The target is the N-terminal domain of a bacterial protein annotated as a relative of GspE, a component of type II secretion. Its binding site is a mostly helical surface that includes an acidic stretch, an aromatic loop and a long helix bearing both nonpolar and basic side chains. The binder is a 66-residue miniprotein with three helices. All structures and binding effects described here are computed, and none has been measured.

Target sequence: MTTIRSHVLFGQFLLSKGFVNREDIFKARILQKETNLKIGQLAKRRGWLTDLEIEKTLIVQEETYEKFGVIAVREKFLLQSQVNELLEEHDDEYIFFGEALVKAGIIKHKELIEQLKDYNKQRVFDAQTEREESEQSRLS

Starting binder: MLTRREIRRFLRRFRRVVRDAFERNGLPPPPPEYSFDEQFRAATSGADEAEAERIAVELAEEYVRN

Predicted structure:
């Protein structure tokens, strides 16, 4: 199945332009994973959930596809106010893939700004072009 | 200069602006896209509130019209 042009990932875009190699992407992804703690891990860090409560919540999530916080409140492991605090903490501490590349010294901040602009412009253009191509094919 | 918390609030606003712009052009809104949010945060580093708002509008209009 051919990848739809508008769904190319930023890392793939940078690879194609020669700004990074596969090792750089791997390093940035590891840094992201180590930095971006999930809601359950943030709750554990605060002492609000035990490992067992996290495991139970994840099992329910696997069966229902509901958000972690929704399940945790329904199961009475957390209050809604605690979930709201965890979501704010998660957002505050989150780093993006490109930020991880900068933090790892792989690209500079200015390069990140420029490449994200180019990348997102290309994605929007490709999405609109793909829609127009689909509409033209459907009408013919 | 915007704090991390203030940038986070503008990030939520930026997502809404992008979604509204896609809807105006008859496109389904994309799933929350890390690269649009990241672009906004990178572009607004060091910006004040008025500049961040102007950047959000400019970015959203640029992406859905072109």
């Amino acid at each position: 199945m051919t990848t739809i042009r508008s769904h190319v990932l930023f890392g793939q875009f940078l690879l194609s332009k020669g700004f990074v190699n596969r090792e750089d992407i791997f390093k940035a992804r590891i840094l992201q994973k180590e930095t971006n703690l999930k809601i359950g891990q943030l709750a554990k860090r605060r002492g609000w959930l035990t490992d067992l409560e996290i495991e139970k919540t994840l099992i329910v999530q696997e069966e229902t596809y509901e958000k972690f916080g929704v399940i945790a409140v329904r199961e009475k492991f957390l209050l809604q106010s605690q979930v709201n605090e965890l979501l704010e903490e998660h957002d505050d501490e989150y780093i993006f893939f490109g930020e991880a590349l900068v933090k790892a010294g792989i690209i500079k901040h200015k390069e990140l700004i420029e490449q994200l602009k180019d990348y997102n412009k290309q994605r929007v253009f490709d999405a609109q072009t793909e829609r127009e191509e689909s509409e033209q094919s459907r009408l013919s | 200069m915007l704090t991390r918390r203030e940038i986070r609030r503008f990030l939520r606003r930026f997502r809404r602006v992008v979604r509204d712009a896609f809807e105006r052009n008859g496109l389904p809104p994309p799933p929350p896209e890390y690269s649009f949010d990241e672009q906004f945060r990178a572009a607004t580093s060091g910006a004040d509130e008025a500049e961040a708002e102007r950047i959000a509008v400019e970015l959203a209009e640029e992406y859905v019209r072109n």

At the outset, the binder's first helix presents Arg4 and Arg8 to the target's Asp92. Its second helix lies against target Phe96, Leu116 and Asn120, and its third reaches target Lys121 and Val124. Each round mutates the best binder so far, the incumbent, and is judged against it. Mutations are always in the binder, and residues numbered above 66 are always the target's.

Round 1 changes phenylalanine 22 to leucine, tyrosine 34 to phenylalanine and glutamate 62 to proline. The variant ranks far worse. In the incumbent, Phe22 in the first helix rests on Val124, Tyr34 in the second only grazes Phe96, and Glu62 in the third forms a salt bridge with Lys121. Proline removes that charge and may distort the helix, but the model finds no reliable placement for this variant, so the cause is uncertain.

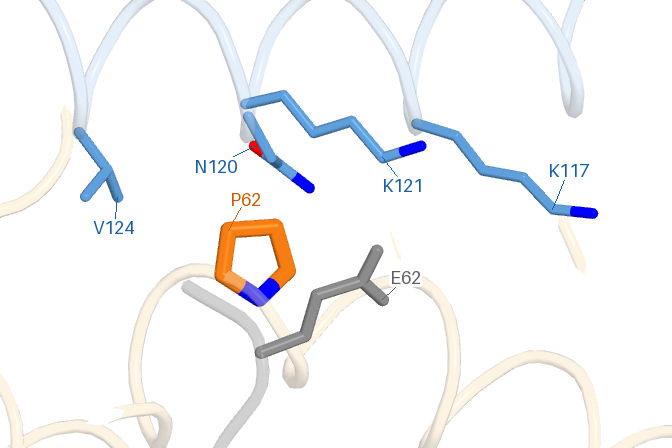
Glutamate 62 to proline near target Lys117, Asn120, Lys121 and Val124, with the old side chain gray, the new one orange and target residues blue. Dashes in these pictures mark polar contacts in a single prediction; the description keeps to bonds found in a majority of the models.

Round 2 takes arginine 4 to isoleucine, phenylalanine 36 to glutamine and arginine 41 to glutamate, and predicted binding is far weaker. Arg4 had hydrogen-bonded to the Asp92 backbone. In the second helix, Phe36 had covered Asn120 and Val124, while Arg41 bonded to the Tyr94 backbone, lay against Phe96 and paired with Glu99. No dependable complex emerges, plausibly in part because a glutamate at 41 would repel Glu99.

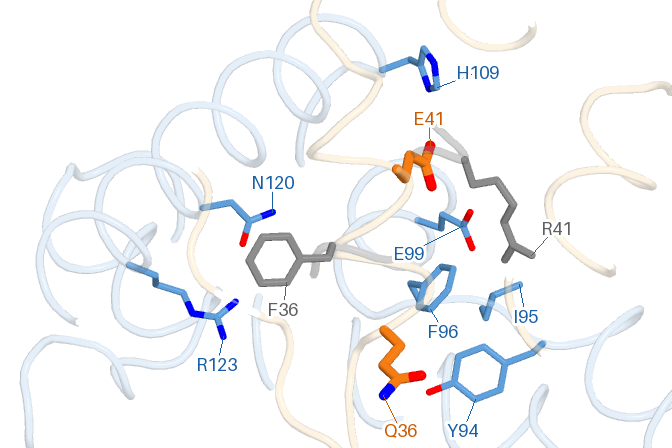
Arginine 41 to glutamate and phenylalanine 36 to glutamine, overlaid on the earlier pose near target Tyr94, Phe96, Glu99 and Asn120.

With arginine 5 to alanine, glutamate 62 to lysine and tyrosine 63 to phenylalanine, the round 3 variant is far less likely to bind, by the model. Arg5 had no lasting contact, whereas Tyr63 lay against Asn120, Lys121 and Val124. The new pose is unresolved, but a lysine at 62 would put like charges together at Lys121.

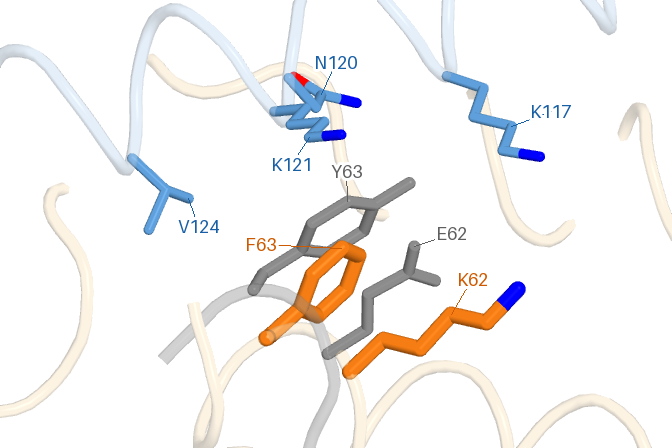
Tyrosine 63 to phenylalanine and glutamate 62 to lysine beside target Lys117, Asn120, Lys121 and Val124.

Round 4 combines glutamate 33 to proline with glutamate 62 to arginine, and it ranks worse. Glu33, in the loop before the second helix, only brushed Arg123. The model again cannot place the binder with confidence. Another positive charge facing Lys121 is a reasonable suspect, although proline also restricts the loop.

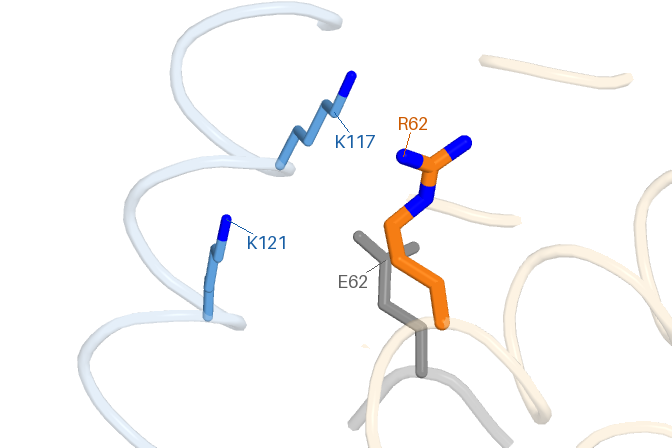
Glutamate 62 to arginine beside target Lys117 and Lys121.

In round 5, proline 32 to aspartate and tyrosine 63 to leucine make predicted binding far stronger. The loop proline had no stable contact. Asp32 forms a salt bridge and a backbone hydrogen bond with Arg123, and also bonds to the target's Ser6. The smaller Leu63 keeps Asn120 and Val124 but leaves Lys121.

Nearby, binder Tyr34 now settles against target Ser6 and hydrogen-bonds to target Gln32 and Tyr94, while binder Glu38 loses its packing on Gly98. An acid that anchors the loop to Arg123 could explain the gain, though the mutations are not tested separately. Both pass into the new incumbent.

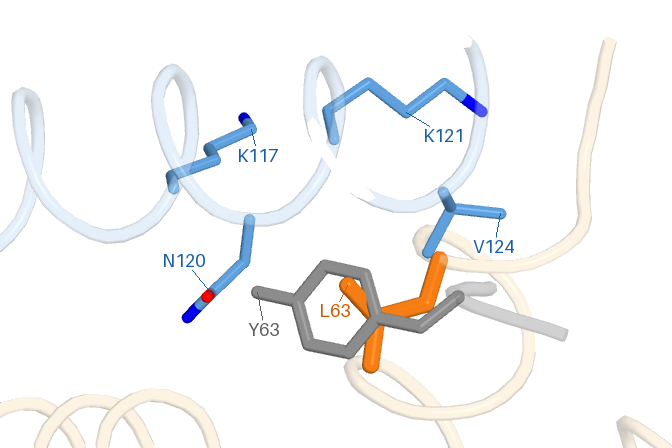
Tyrosine 63 to leucine among target Lys117, Asn120, Lys121 and Val124.

Round 6 brings leucine 27 to asparagine, tyrosine 34 to arginine and alanine 42 to asparagine. The result ranks far worse. Leu27 in the first loop had touched Gln128, and Ala42 in the second helix had bonded through its backbone to His109. Tyr34 had nestled among target Thr3, Ser6, Tyr94 and Phe96. A flexible, charged arginine probably replaces that ring poorly, but there is no trustworthy pose to check.

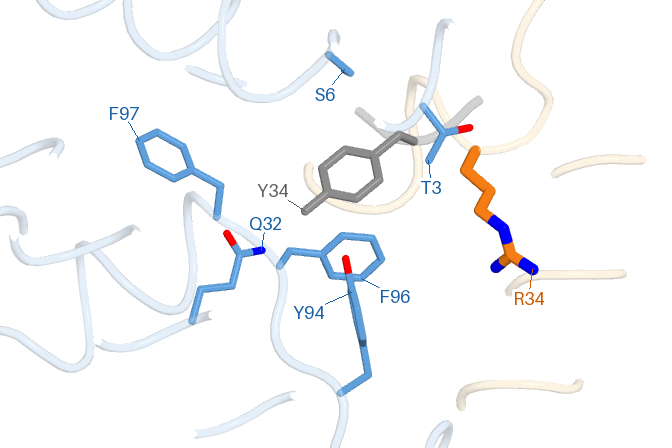
Tyrosine 34 to arginine, overlaid on the earlier pose among target Thr3, Ser6, Gln32, Tyr94, Phe96 and Phe97.

Arginine 4 to lysine and phenylalanine 36 to glutamate, in round 7, leave predicted binding far weaker. Lys4 touches Asp92 but lacks arginine's hydrogen bonds to the backbone of Asp92 and Tyr94. Glu36 gains a salt bridge to Arg123 yet gives up the ring's packing on Arg123 and Val124. Binder Tyr34 also loses its bonds to target Gln32 and Tyr94. New charge pairs, including binder Arg8 with Glu88, apparently cannot make up for these losses.

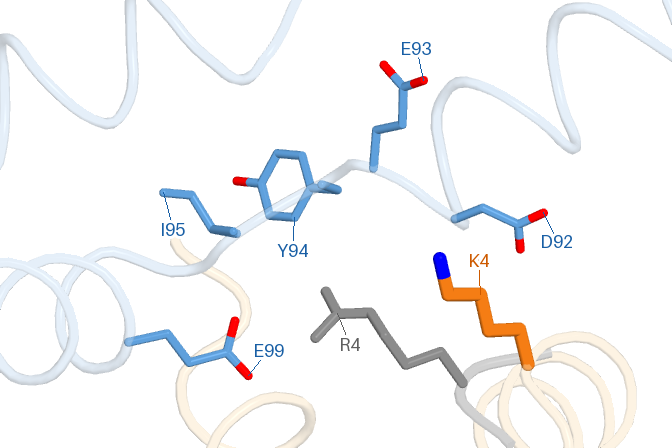
Arginine 4 to lysine beside target Asp92, Tyr94 and Glu99.

Round 8 tests aspartate 32 to asparagine with glutamate 62 to isoleucine. By the model, this binder is far less likely to bind. Asn32 keeps the backbone bond to Arg123 but loses the salt bridge and the bond to target Ser6. Ile62 merely leans on Lys121, where glutamate had made a backbone bond while touching Lys117. The same Tyr34 bonds disappear. Since asparagine closely matches aspartate in shape, charge at 32 may matter, although the acid at 62 is removed too.

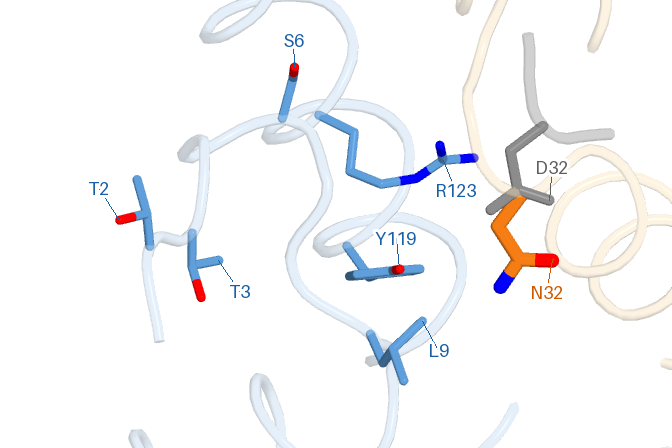
Aspartate 32 to asparagine near target Ser6, Tyr119 and Arg123.

Round 9, leucine 27 to alanine with valine 64 to asparagine, ranks far worse. The shortened loop side chain touches Ala127 instead of Gln128, and Asn64 in the third helix loses valine's faint contact with Lys121 and Gln128. The binder shifts, and Tyr34 again loses its bonds to target Gln32 and Tyr94. These nonpolar residues may help hold the binder's shape and position.

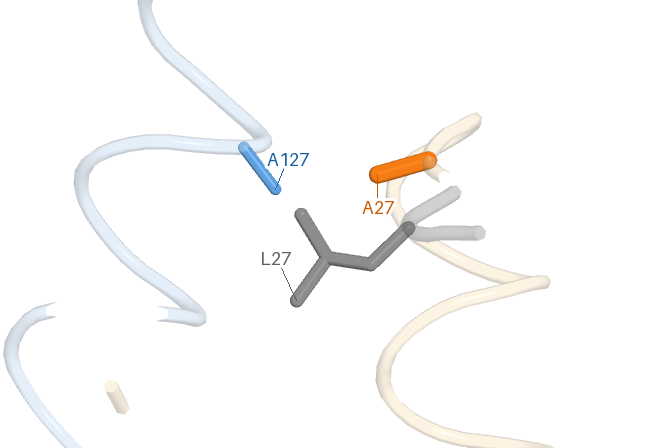
Leucine 27 to alanine near target Ala127, with the old binder overlaid on the new pose.

Round 10 changes glutamate 33 to threonine, glutamine 39 to tyrosine and glutamate 62 to aspartate. Predicted binding is stronger. Position 33 has no persistent contact before or after. Tyr39, in the second helix, trades glutamine's hydrogen bond to Asn120 for packing that extends from Leu116 to Lys117. Asp62 keeps the backbone bond to Lys121 and forms salt bridges with Lys117 and Lys121, so the shorter acid seems well placed. Binder Ser35 gains bonds to Asn120 and Arg123, while Leu63 slips off Val124. All three mutations join the incumbent.

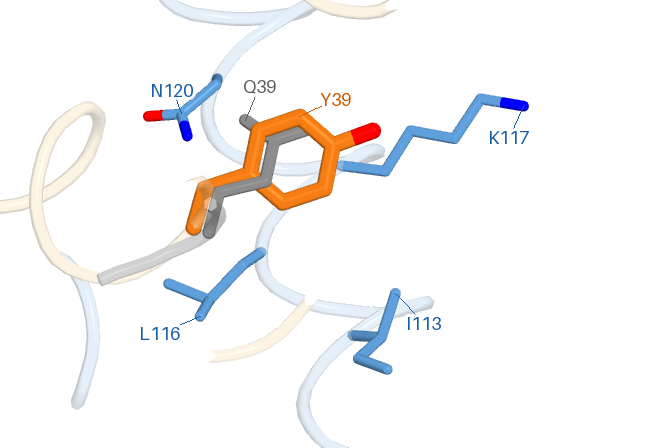
Glutamine 39 to tyrosine near target Ile113, Leu116, Lys117 and Asn120.

In round 11, serine 35 to proline and phenylalanine 36 to valine produce a variant that ranks far worse. Pro35 lies against Tyr119 and Arg123 but cannot make serine's side-chain bonds to Asn120 and Arg123. Val36 offers a backbone bond to Asn120 in place of the ring's packing on Asn120 and Arg123. Binder Asp32 and Tyr34 also lose hold of target Ser6, and Tyr34 of target Gln32, suggesting that the start of the second helix no longer seats well.

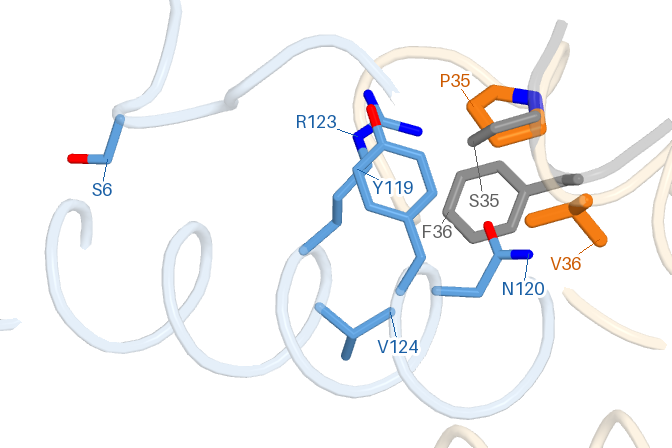
Serine 35 to proline and phenylalanine 36 to valine near target Tyr119, Asn120, Arg123 and Val124.

Round 12 makes serine 35 to alanine, tyrosine 39 to glutamine and alanine 56 to serine, and predicted binding is essentially unchanged. Ala35 keeps the Tyr119 contact and backbone bond to Asn120 without serine's side-chain bonds. Gln39 leaves Lys117 and recovers its bond to Asn120, while position 56 in the third helix stays clear of the target. Unless the effects cancel, neither the serine hydroxyl nor the tyrosine ring is essential, which points to proline or the lost phenylalanine as the trouble in round 11. The incumbent stays.

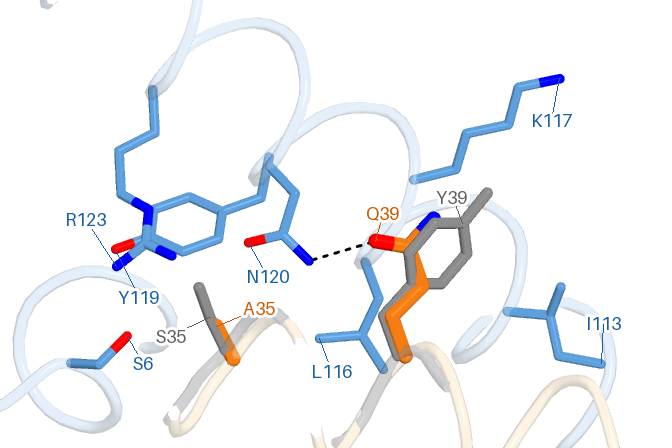
Serine 35 to alanine and tyrosine 39 to glutamine near target Leu116, Lys117, Tyr119, Asn120 and Arg123.

Aspartate 62 to asparagine and leucine 63 to phenylalanine make the round 13 variant less likely to bind, by the model. Neutral Asn62 only skims Lys117 and Lys121, losing the salt bridges and backbone bond. Phe63 touches Asn120 just as leucine did. The lost charge is the likelier explanation, and a new bond from binder Asn25 to Gln128 does not rescue the variant.

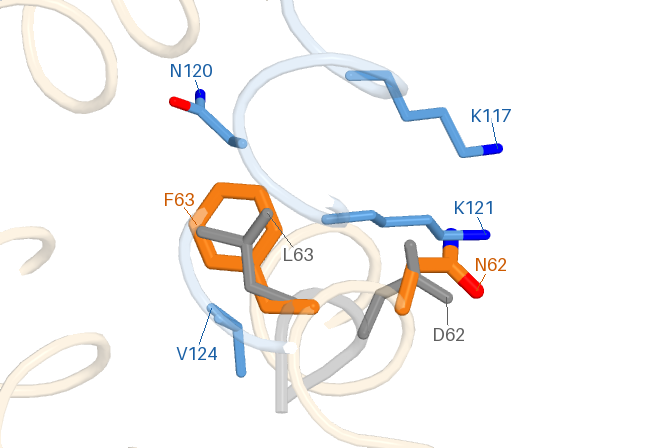
Leucine 63 to phenylalanine and aspartate 62 to asparagine near target Lys117, Asn120 and Lys121.

Round 14 pairs arginine 8 to leucine with arginine 41 to glutamine. Predicted binding is far weaker, and no convincing pose remains. Arg8 had lain against Asp91 and paired with Asp92, while Arg41 had paired with Glu99. Both replacements are neutral, so the binder probably loses much of its attraction to this acidic region.

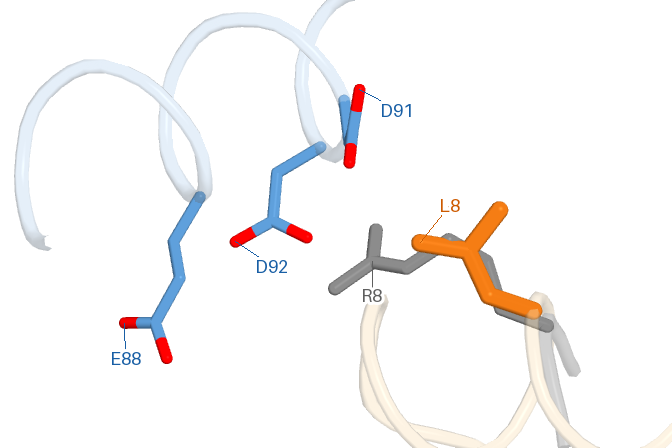
Arginine 8 to leucine, overlaid on the earlier pose near target Glu88, Asp91 and Asp92.

Round 15 introduces glutamate 38 to lysine, arginine 41 to glutamate and aspartate 62 to glutamine, and ranks far worse. Glu38 in the second helix had sat between Phe96 and Leu116, accepting hydrogen bonds from the backbone of Gly98 and Glu99, which lysine's side chain cannot do. The other mutations remove the charges that matched Glu99 and Lys121. With no reliable complex, their shares of the damage are unknown.

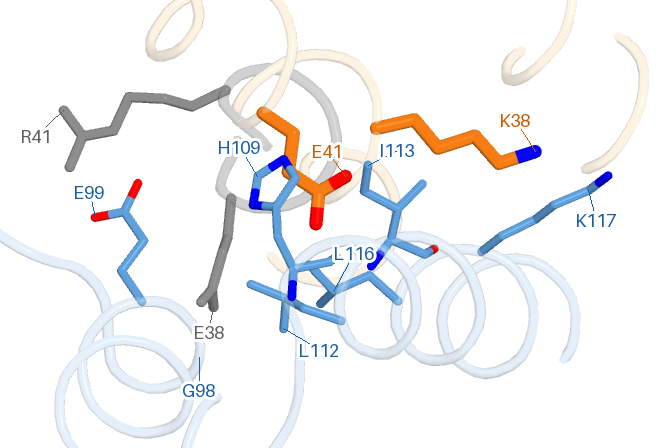
Glutamate 38 to lysine and arginine 41 to glutamate, overlaid on the earlier pose near target Gly98, Glu99 and Leu116.

After valine 17 to leucine and alanine 43 to valine in round 16, the design is more likely to bind, by the model. Val43 in the second helix packs against Ile113, which alanine had hardly reached, a plausible gain in nonpolar fit. Position 17 in the first helix has no lasting target contact, so any effect there is presumably indirect. Binder Glu38 regains Gly98 and Ser35 bonds to target Ser6, though Tyr34 leaves that serine and Asp62 loses its salt bridge to Lys117. Both mutations are carried forward.

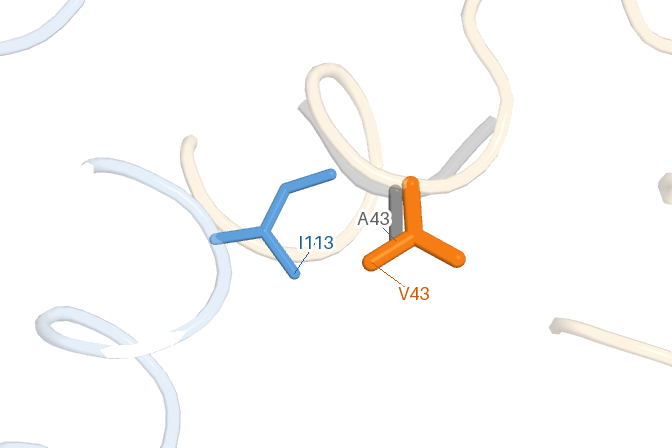
Alanine 43 to valine beside target Ile113.

Round 17 changes aspartate 37 to asparagine, alanine 42 to arginine and aspartate 62 to glutamate. Predicted binding is far weaker. Asp37 in the second helix had rested on Phe96, and the backbones of Ala42 and Asp62 had bonded to His109 and Lys121. The model cannot settle on a pose. Earlier incumbents tolerated Glu62, so suspicion falls more on crowding by Arg42 or the lost charge at 37.

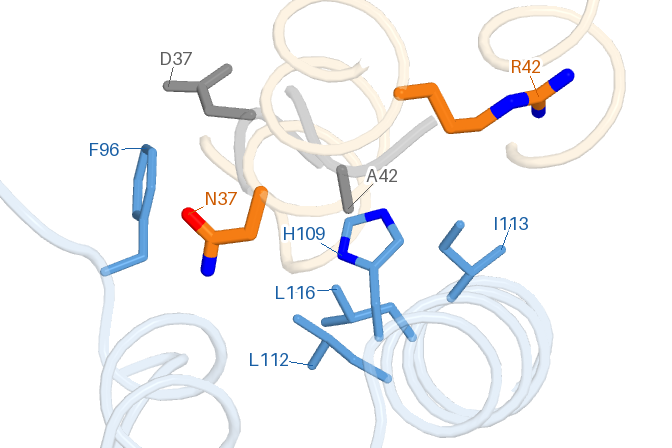
Aspartate 37 to asparagine and alanine 42 to arginine, overlaid on the earlier pose near target Phe96, His109 and Ile113.

The best design is therefore the round 16 incumbent, which ranks far better than the start and has a confidently predicted interface. It carries Leu17, Asp32, Thr33, Tyr39, Val43, Asp62 and Leu63.

Final binder: MLTRREIRRFLRRFRRLVRDAFERNGLPPPPDTYSFDEYFRAVTSGADEAEAERIAVELAEDLVRN

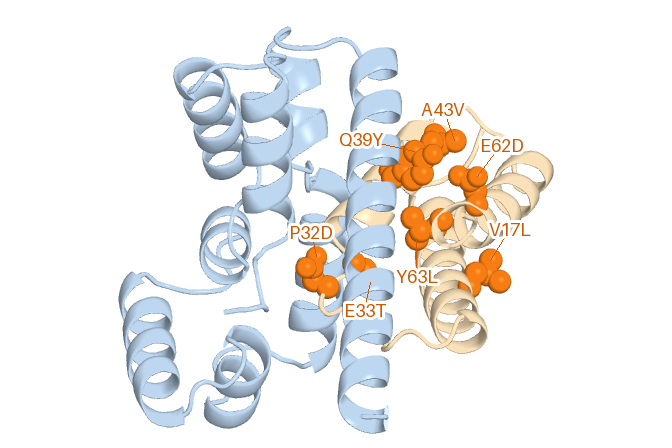
The final complex, with the target pale blue, the binder pale orange and side chains that differ from the start as orange spheres.

Because mutations come in groups, the lessons for single positions are inferences. The predictions favor a binder whose charges match each region of this target: arginines at 4, 8 and 41 toward Asp92, the Tyr94 backbone and Glu99, aspartate at 32 toward Arg123, and an acid, preferably aspartate, at 62 near Lys121. They also favor glutamate at 38 to meet the backbone of Gly98 and Glu99.

For packing, the predictions favor Tyr34 against Phe96 with its bonds to target Gln32 and Tyr94, Phe36 over Asn120 and Arg123, Leu27 near Gln128, Val43 against Ile113 and Leu63 by Asn120 and Val124. Serine or alanine appears acceptable at 35, as does tyrosine or glutamine at 39. The changes to avoid are reversing or neutralizing the matched charges, placing proline at 35 or 62, enlarging Ala42, and replacing the aromatic rings at 34 and 36 with charged or smaller side chains.